# Editing a minibinder against a cyanobacterial aldolase

The binder covers a mostly helical patch on 2-dehydro-3-deoxyphosphogluconate aldolase from Cyanophyceae. Nonpolar side chains lie there among several acidic residues and an arginine. The starting design, an 83-residue minibinder, meets this surface with its third helix.

Target sequence: MIGSLHQQPLLLVLRPRAPIDAAPMLERLHALGLQHVEIAWRSSSGWSGQCRELIASFPALWFGAASIGSSEAVLAAKEAGFRYALAPILEPALLRQANALGITLVPGVMTPTEIHQAKALGCRLVKLFPAAALGASYWAGLREPLGGTLPFCIAAGGLLAADVRPWLDAGVDAIALGAGRQGWSEEFCGGLAQVLEDLPRPR

Starting binder sequence: SMYEEFAALPTDELEAAIEELKAKIKKVKKALKKLRKKMREAGPDSENAAADAIDEPGLELKLRYHKKALKAARKVLEERRRQ

Computed backbone of the complex, before any changes:
């Protein structure tokens, strides 16, 4: 996942009512050349089975499970076949559970203390959340005070396509965008296509 | 599995799930029919037909999934009625 994010530092978070409803969006995202998608957790019947169907149907995409903030959600992500999951929180018990199940759980962090804790727990990736509230220069400003090294940073929460280049230039390692409630629109597609053209091409 | 998930439901919930799946299949079939008509009327080279063609495979995936789920649910119900 880190290697693929170095090549395309962009993830799209999908929040469908049911995972299978994301299938048309996934076809469009695949056609645009997007490589990384997240499917948001919902406590609903069939979530795991529908995600499994999507993962099997789009083998070229990297799938993560988003909003994984409970033991139930971690188990559902395992049943679905996710190898990566993303949480809005840093919870050591969830990290241990995910690791025992062979899932890389990316914790949500905001503060120097949480980042220090994530490093001490062995997290190589963190989700800076909610990023828009913190500003593009926030992450890089933590480097010196935290001893000169930071984990791989996925900036998430409130960011738009126009933020991708400025935030990468400011020192975050990848950007997670939301697809929005409107789903697939020509404006959304155009903005995303432009972002993908401005990024380095996958090898 | 789909079969195991449906097998865990009480019969009344299983029957409700079957009716819900039938409704979802009808809705997706209607959406596919509308999309395919729009594509035929626009012609294969139009900008609208190209955009609509991107949507078709995803709707077909939804349809296949729901049909598979309906088949599994009906199999569970049939087994219960034999017992």

On the target, Ile20, Ala23, Pro24 and Phe58 supply the nonpolar surface, while Asp21, Glu27, Arg28 and Glu53 supply the charges. All structures here are predictions, and the binding outcomes come from scoring their interfaces, not from measurement. Each variant is made from the baseline, the best design so far, and compared with it.

## 1. K62V

Valine replaces binder Lys62, a helix 3 residue that rests against target Ile20, Asp21 and Pro24 and forms a salt bridge with Asp21. Predicted affinity is about the same, and the baseline stays.

Val62 only grazes the target. Elsewhere, binder Ile54 gains contact with target Glu27, and binder Leu61 loses target Phe58. The salt bridge seems to add little, as is common for ion pairs exposed to water.

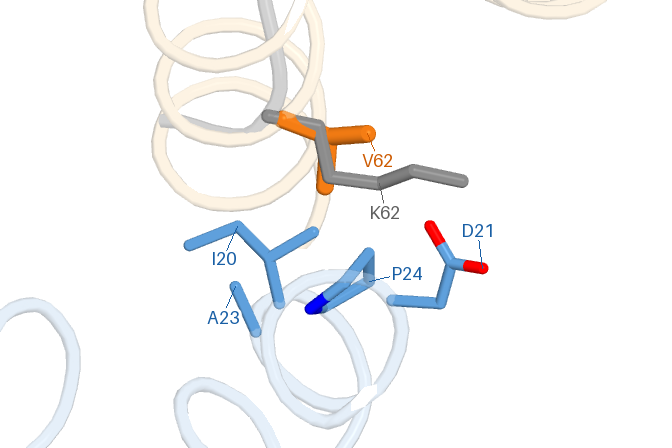
K62V is shown with the old side chain in gray, the new one in orange, and target Ile20, Asp21, Ala23 and Pro24 in blue. Here and below, any dashes link polar atoms that lie close in one sampled model; only those that persist from model to model count as bonds in the text.

## 2. L61H

Binder Leu61, on helix 3 against target Ala23, Ser57 and Phe58, becomes histidine. The variant is far inferior by the score and is dropped.

No reliable binding pose emerges. A polar ring is probably a poor substitute for leucine on this largely nonpolar spot.

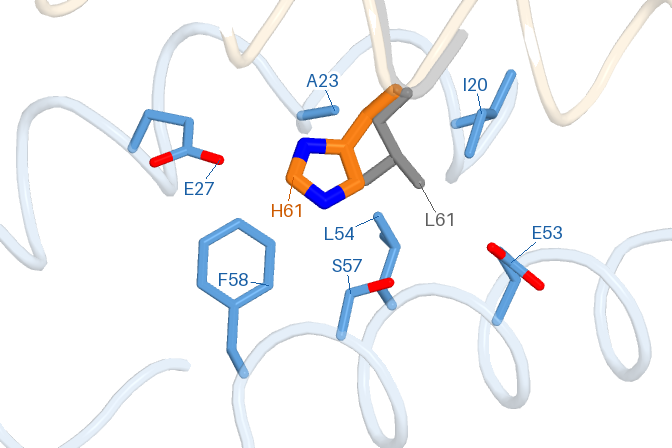
L61H is shown among target residues including Ala23, Ser57 and Phe58.

## 3. Y65E

Glutamate takes the place of binder Tyr65, which lies on helix 3 against target Ile20, Gln50 and Glu53. Predicted affinity is much lower, so tyrosine stays.

The binder can no longer be placed with confidence. The edit removes a broad aromatic surface and puts a negative charge near target Glu53, and either could explain the loss.

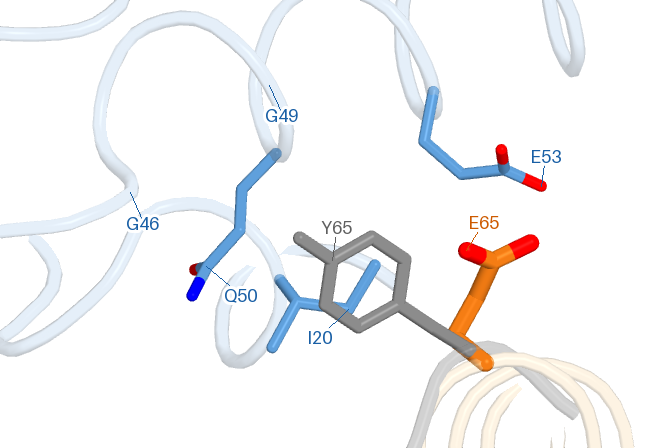
Y65E is laid onto the earlier design's pose, near target Ile20, Gln50 and Glu53.

## 4. A51D

Binder Ala51, on helix 3, only brushes target Arg28 and is changed to aspartate. The score hardly separates the two designs, and the edit is not kept.

Asp51 lies against Arg28 but also near the like charge of target Glu186, so attraction and repulsion may cancel. Binder Ile54 also picks up target Glu27, while binder Lys62 loses target Pro24.

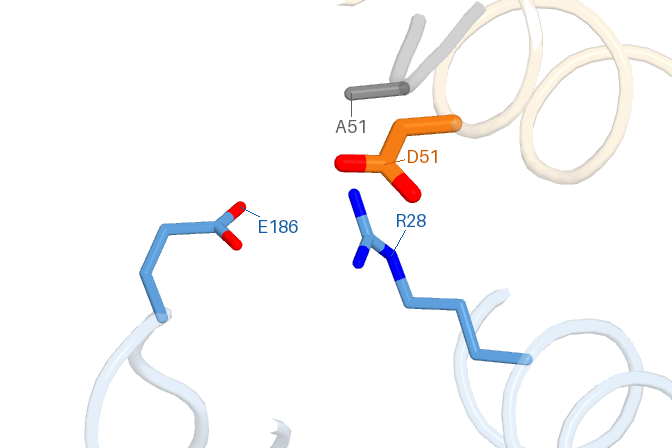
A51D is shown with target Arg28 and Glu186.

## 5. G58W

Tryptophan replaces binder Gly58, where helix 3 makes only faint contact with target Ala23, Pro24 and Glu27. By the score this variant is far inferior, and it is set aside.

The prediction gives no dependable pose. The largest side chain probably cannot fit where the helix passes so close to the target.

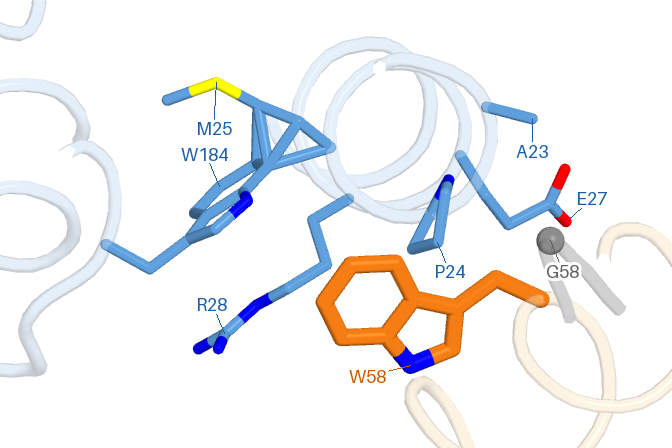
G58W is shown with target residues including Ala23, Pro24, Glu27 and Arg28.

## 6. K68Y

Binder Lys68, on helix 3, forms a salt bridge with target Glu53 and becomes tyrosine. Predicted affinity is lower, and lysine is retained.

The pose is too uncertain to assign new contacts. A neutral ring cannot replace the ion pair, which may help hold this end of the helix in place.

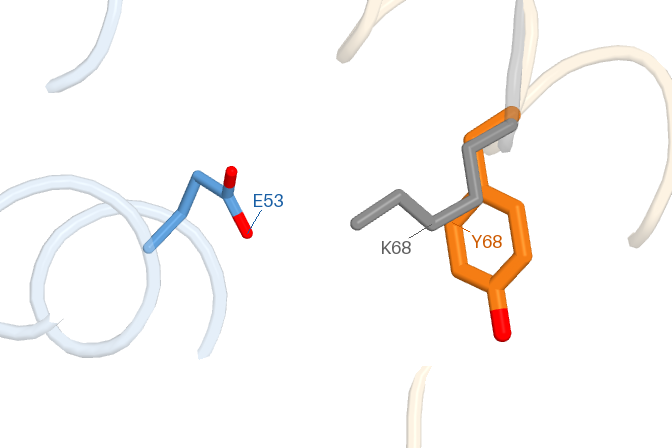
K68Y is shown beside target Glu53.

## 7. P57K

Lysine replaces binder Pro57, a helix 3 residue that touches target Glu27. The variant is superior by the score and becomes the baseline.

Lys57 keeps that contact and adds a salt bridge to Glu27, which binder Ile54 now touches too. The charge pairing is a likely source of the gain. Removing proline, which lacks the backbone NH used in helical hydrogen bonds, may also help.

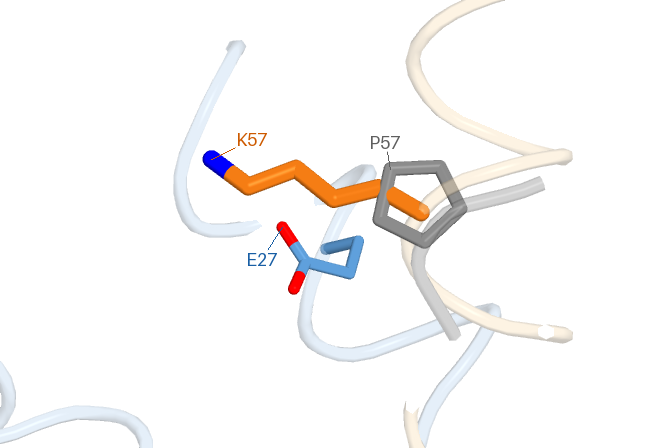
P57K is shown beside target Glu27.

## 8. L61V

Binder Leu61, in contact with target Ala23, Ser57 and Phe58, is shortened to valine. This gives lower predicted affinity, so the baseline holds.

Val61 reaches Ala23 and Ser57 but not Phe58, and the salt bridge from binder Lys57 to target Glu27 disappears. Being nonpolar is apparently not enough here without leucine's reach.

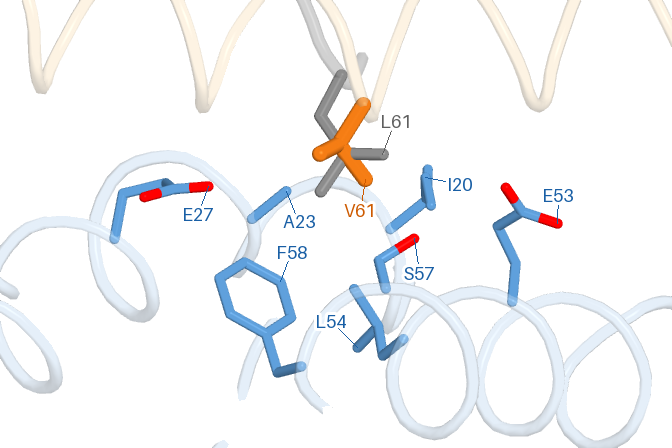
L61V is shown with target residues including Ala23, Glu27, Ser57 and Phe58.

## 9. G58H

Histidine goes in at binder Gly58, which skims target Ala23, Pro24 and Glu27. The variant is about level with the baseline by the score and is not carried forward.

His58 hydrogen-bonds to target Asp21 and the backbone of target Ile20, and rests against Asp21 and Pro24. Binder Ile54 shifts from target Ala31 to Pro24, and binder Leu61 from target Ala23 to Ile20. The backbone of binder Ser1 gains a hydrogen bond to target Glu79, but binder Asp55 loses its salt bridge to target Arg28. Unlike tryptophan, histidine seems to fit through a rearrangement whose gains and losses balance.

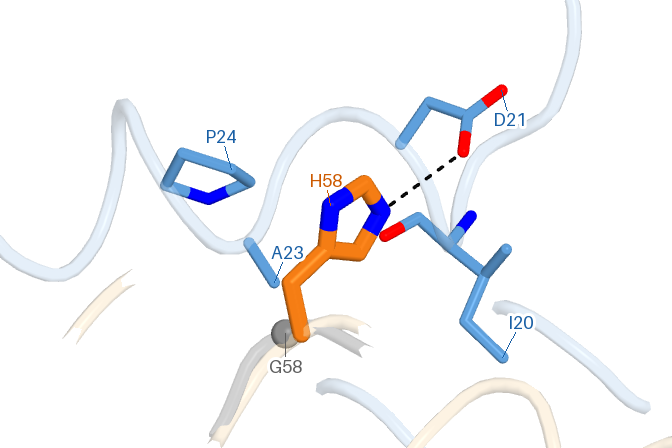
G58H is shown with the old binder laid onto the new pose, beside target Ile20, Asp21, Ala23 and Pro24.

## 10. E5L

Binder Glu5 sits on helix 1, near the like charge of target Glu79, and is changed to leucine. Predicted affinity falls far below that of the baseline, and the edit is discarded.

Leu5 touches target Ser45 and the like-charge pairing is gone, so the contacts do not explain the loss. An effect on the binder's own fold or placement is possible.

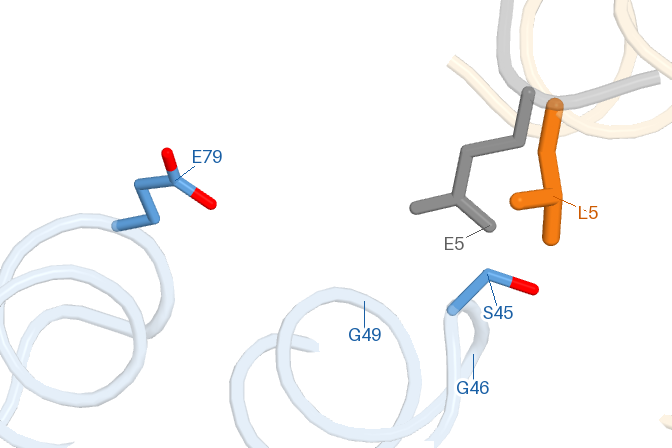
E5L is shown with target Ser45, Gly46, Gly49 and Glu79.

## 11. L61F

Phenylalanine replaces binder Leu61 against target Ala23, Ser57 and Phe58. The result is inferior by the score, and leucine remains.

Phe61 spreads over target Ile20, Ala23, Glu53, Leu54 and Ser57 but misses Phe58. Together with the histidine and valine results, this suggests that leucine's shape and nonpolar character matter more than the breadth of contact.

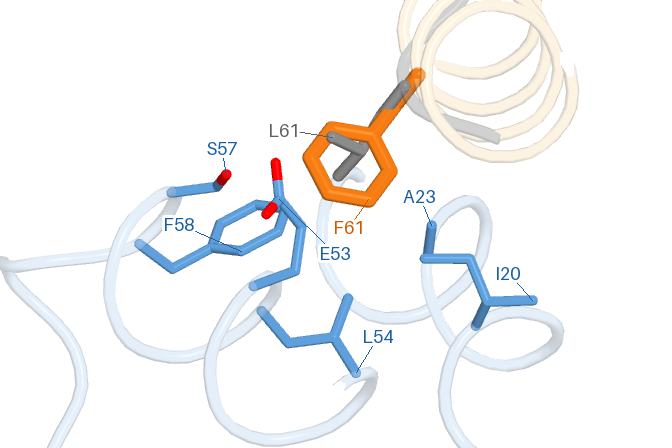
L61F is shown with target Ile20, Ala23, Glu53, Leu54, Ser57 and Phe58.

## 12. I54L

Binder Ile54, on helix 3 against target Glu27, Arg28 and Ala31, becomes its isomer leucine. Predicted affinity is higher, and the baseline now carries I54L/P57K.

Leu54 touches the same residues, while binder Leu61 trades target Ser57 for Ile20. The contacts give no clear reason for the gain. Leucine favors helices more than the beta-branched isoleucine does, and it may also fit more snugly.

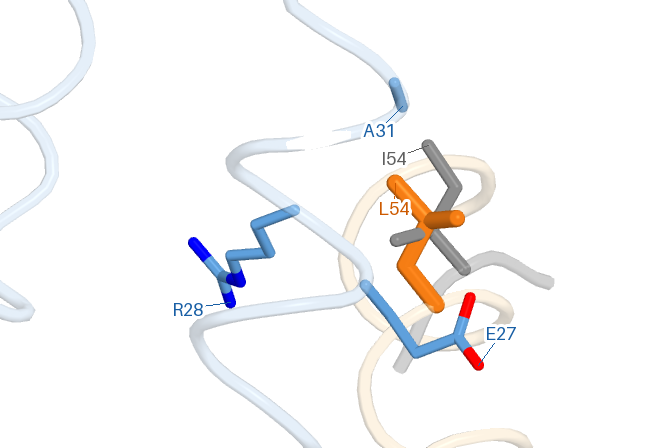
I54L is shown with target Glu27, Arg28 and Ala31.

## 13. E5D

Binder Glu5, near target Glu79, is shortened to aspartate. With predicted affinity essentially unchanged, the baseline keeps glutamate.

Asp5 makes no lasting contact with the target. Since either acid serves and leucine does not, the position may need polar or acidic character more than any particular partner.

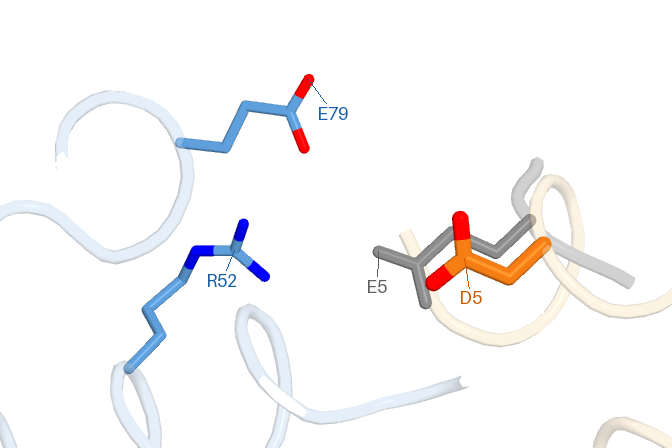
E5D is shown with target Arg52 and Glu79.

## 14. A51N

Asparagine replaces binder Ala51, which makes only glancing contact with target Arg28. By the score the variant is superior, making A51N/I54L/P57K the baseline.

Asn51 settles against Arg28. Aspartate makes this contact too, on an earlier baseline, but the neutral amide probably gains it without being repelled by target Glu186.

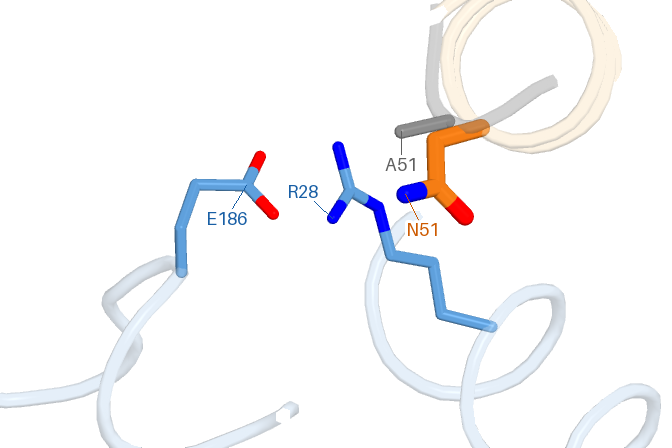
A51N is shown with target Arg28 and Glu186.

## 15. N51Y

Binder Asn51, resting on target Arg28, is enlarged to tyrosine. Predicted affinity is lower, so asparagine is kept.

Tyr51 retains Arg28 and extends to target Glu186 and Cys189. The added contacts do not account for the loss, though the ring may be too bulky for a site that suits a compact polar group.

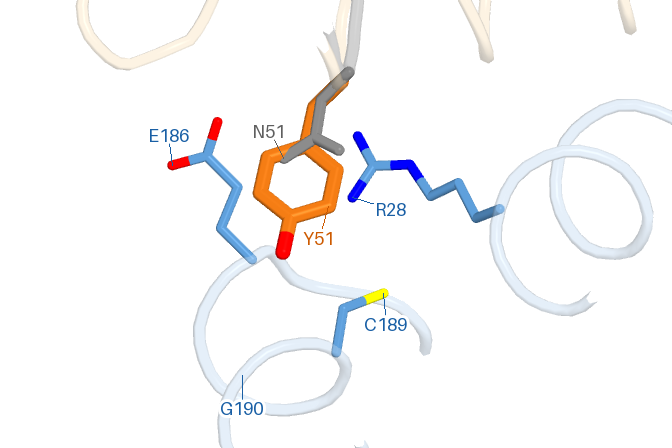
N51Y is shown with target Arg28, Glu186, Cys189 and Gly190.

## 16. K68R

Arginine replaces binder Lys68, the salt-bridge partner of target Glu53. The two designs are comparable by the score, and the baseline stands.

Arg68 preserves the bridge. Set beside the tyrosine result, this points to positive charge as the useful property here.

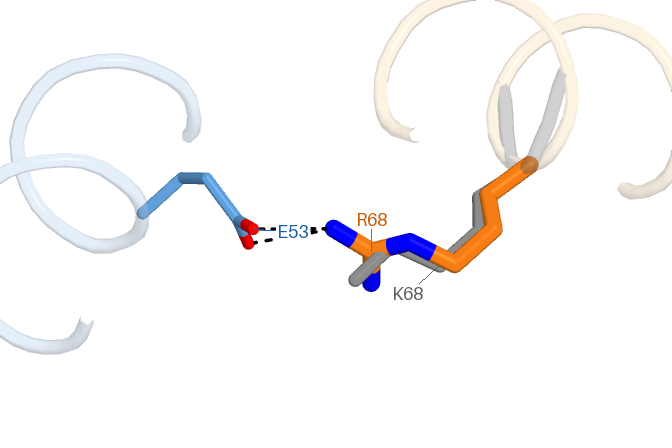
K68R is shown beside target Glu53.

## 17. K62I

Binder Lys62, which touches target Ile20, Asp21 and Pro24 and pairs with the charge of Asp21, becomes isoleucine. Predicted affinity barely moves, and lysine stays.

Ile62 keeps the packing without the salt bridge. As with valine, the charge appears dispensable.

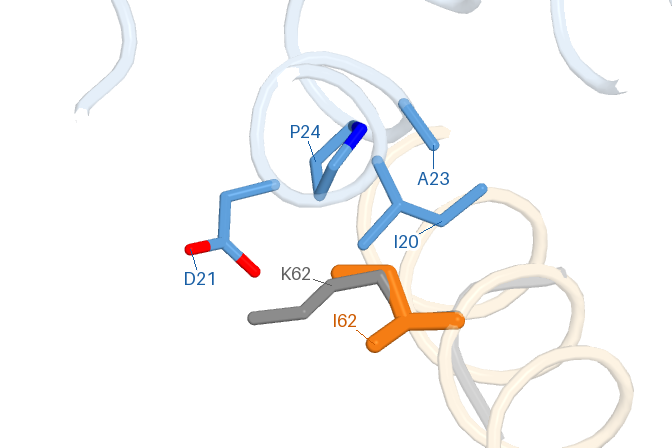
K62I is shown with target Ile20, Asp21, Ala23 and Pro24.

## 18. A17E

Binder Ala17, on helix 2 and without persistent target contact, is changed to glutamate. The variant is neither superior nor inferior by the score and is not adopted.

Glu17 also finds no stable partner on the target, which probably explains the lack of effect.

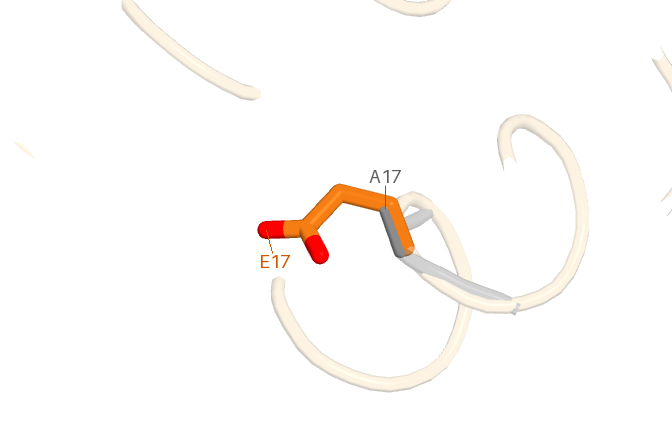
A17E is shown with no target residue close enough to be drawn.

## The final design and what the target wants

The best design overall is variant 14, carrying A51N/I54L/P57K. Its predicted affinity is far higher than that of the starting design, and its interface is modelled with confidence.

Final binder sequence: SMYEEFAALPTDELEAAIEELKAKIKKVKKALKKLRKKMREAGPDSENAANDALDEKGLELKLRYHKKALKAARKVLEERRRQ

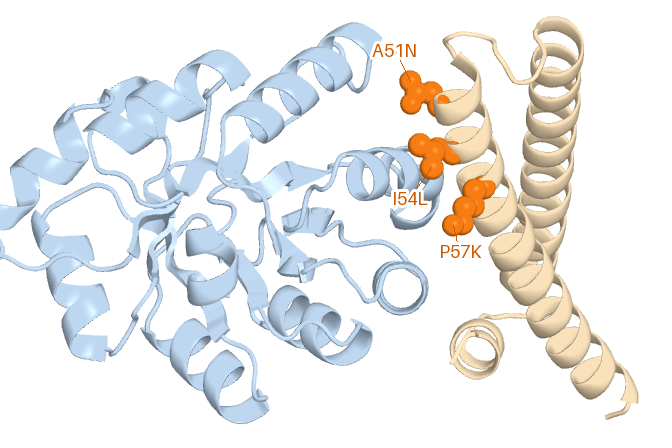
The final complex is shown with the target in pale blue, the binder in pale orange, and the side chains changed by A51N/I54L/P57K as orange spheres.

The predictions favor an interface carried by helix 3. Around target Glu27, Arg28 and Ala31, they prefer a compact neutral amide at binder position 51, leucine at 54, and lysine at 57 to pair with Glu27. Binder Asp55 bridges to target Arg28 and binder Leu59 touches target Pro24, though no variant tests either.

Further along the binder, they favor leucine at 61 against target Ala23 and Phe58, tyrosine at 65 across target Ile20, Gln50 and Glu53, and a positive charge at 68 for Glu53. Binder position 62 is tolerant, taking lysine, valine or isoleucine, and position 58 accepts glycine or histidine.

The predictions argue against tyrosine at binder position 51 or 68, tryptophan at 58, glutamate at 65, and histidine, valine or phenylalanine at 61. On helix 1, they favor an acidic residue over leucine at position 5, for reasons the contacts leave open.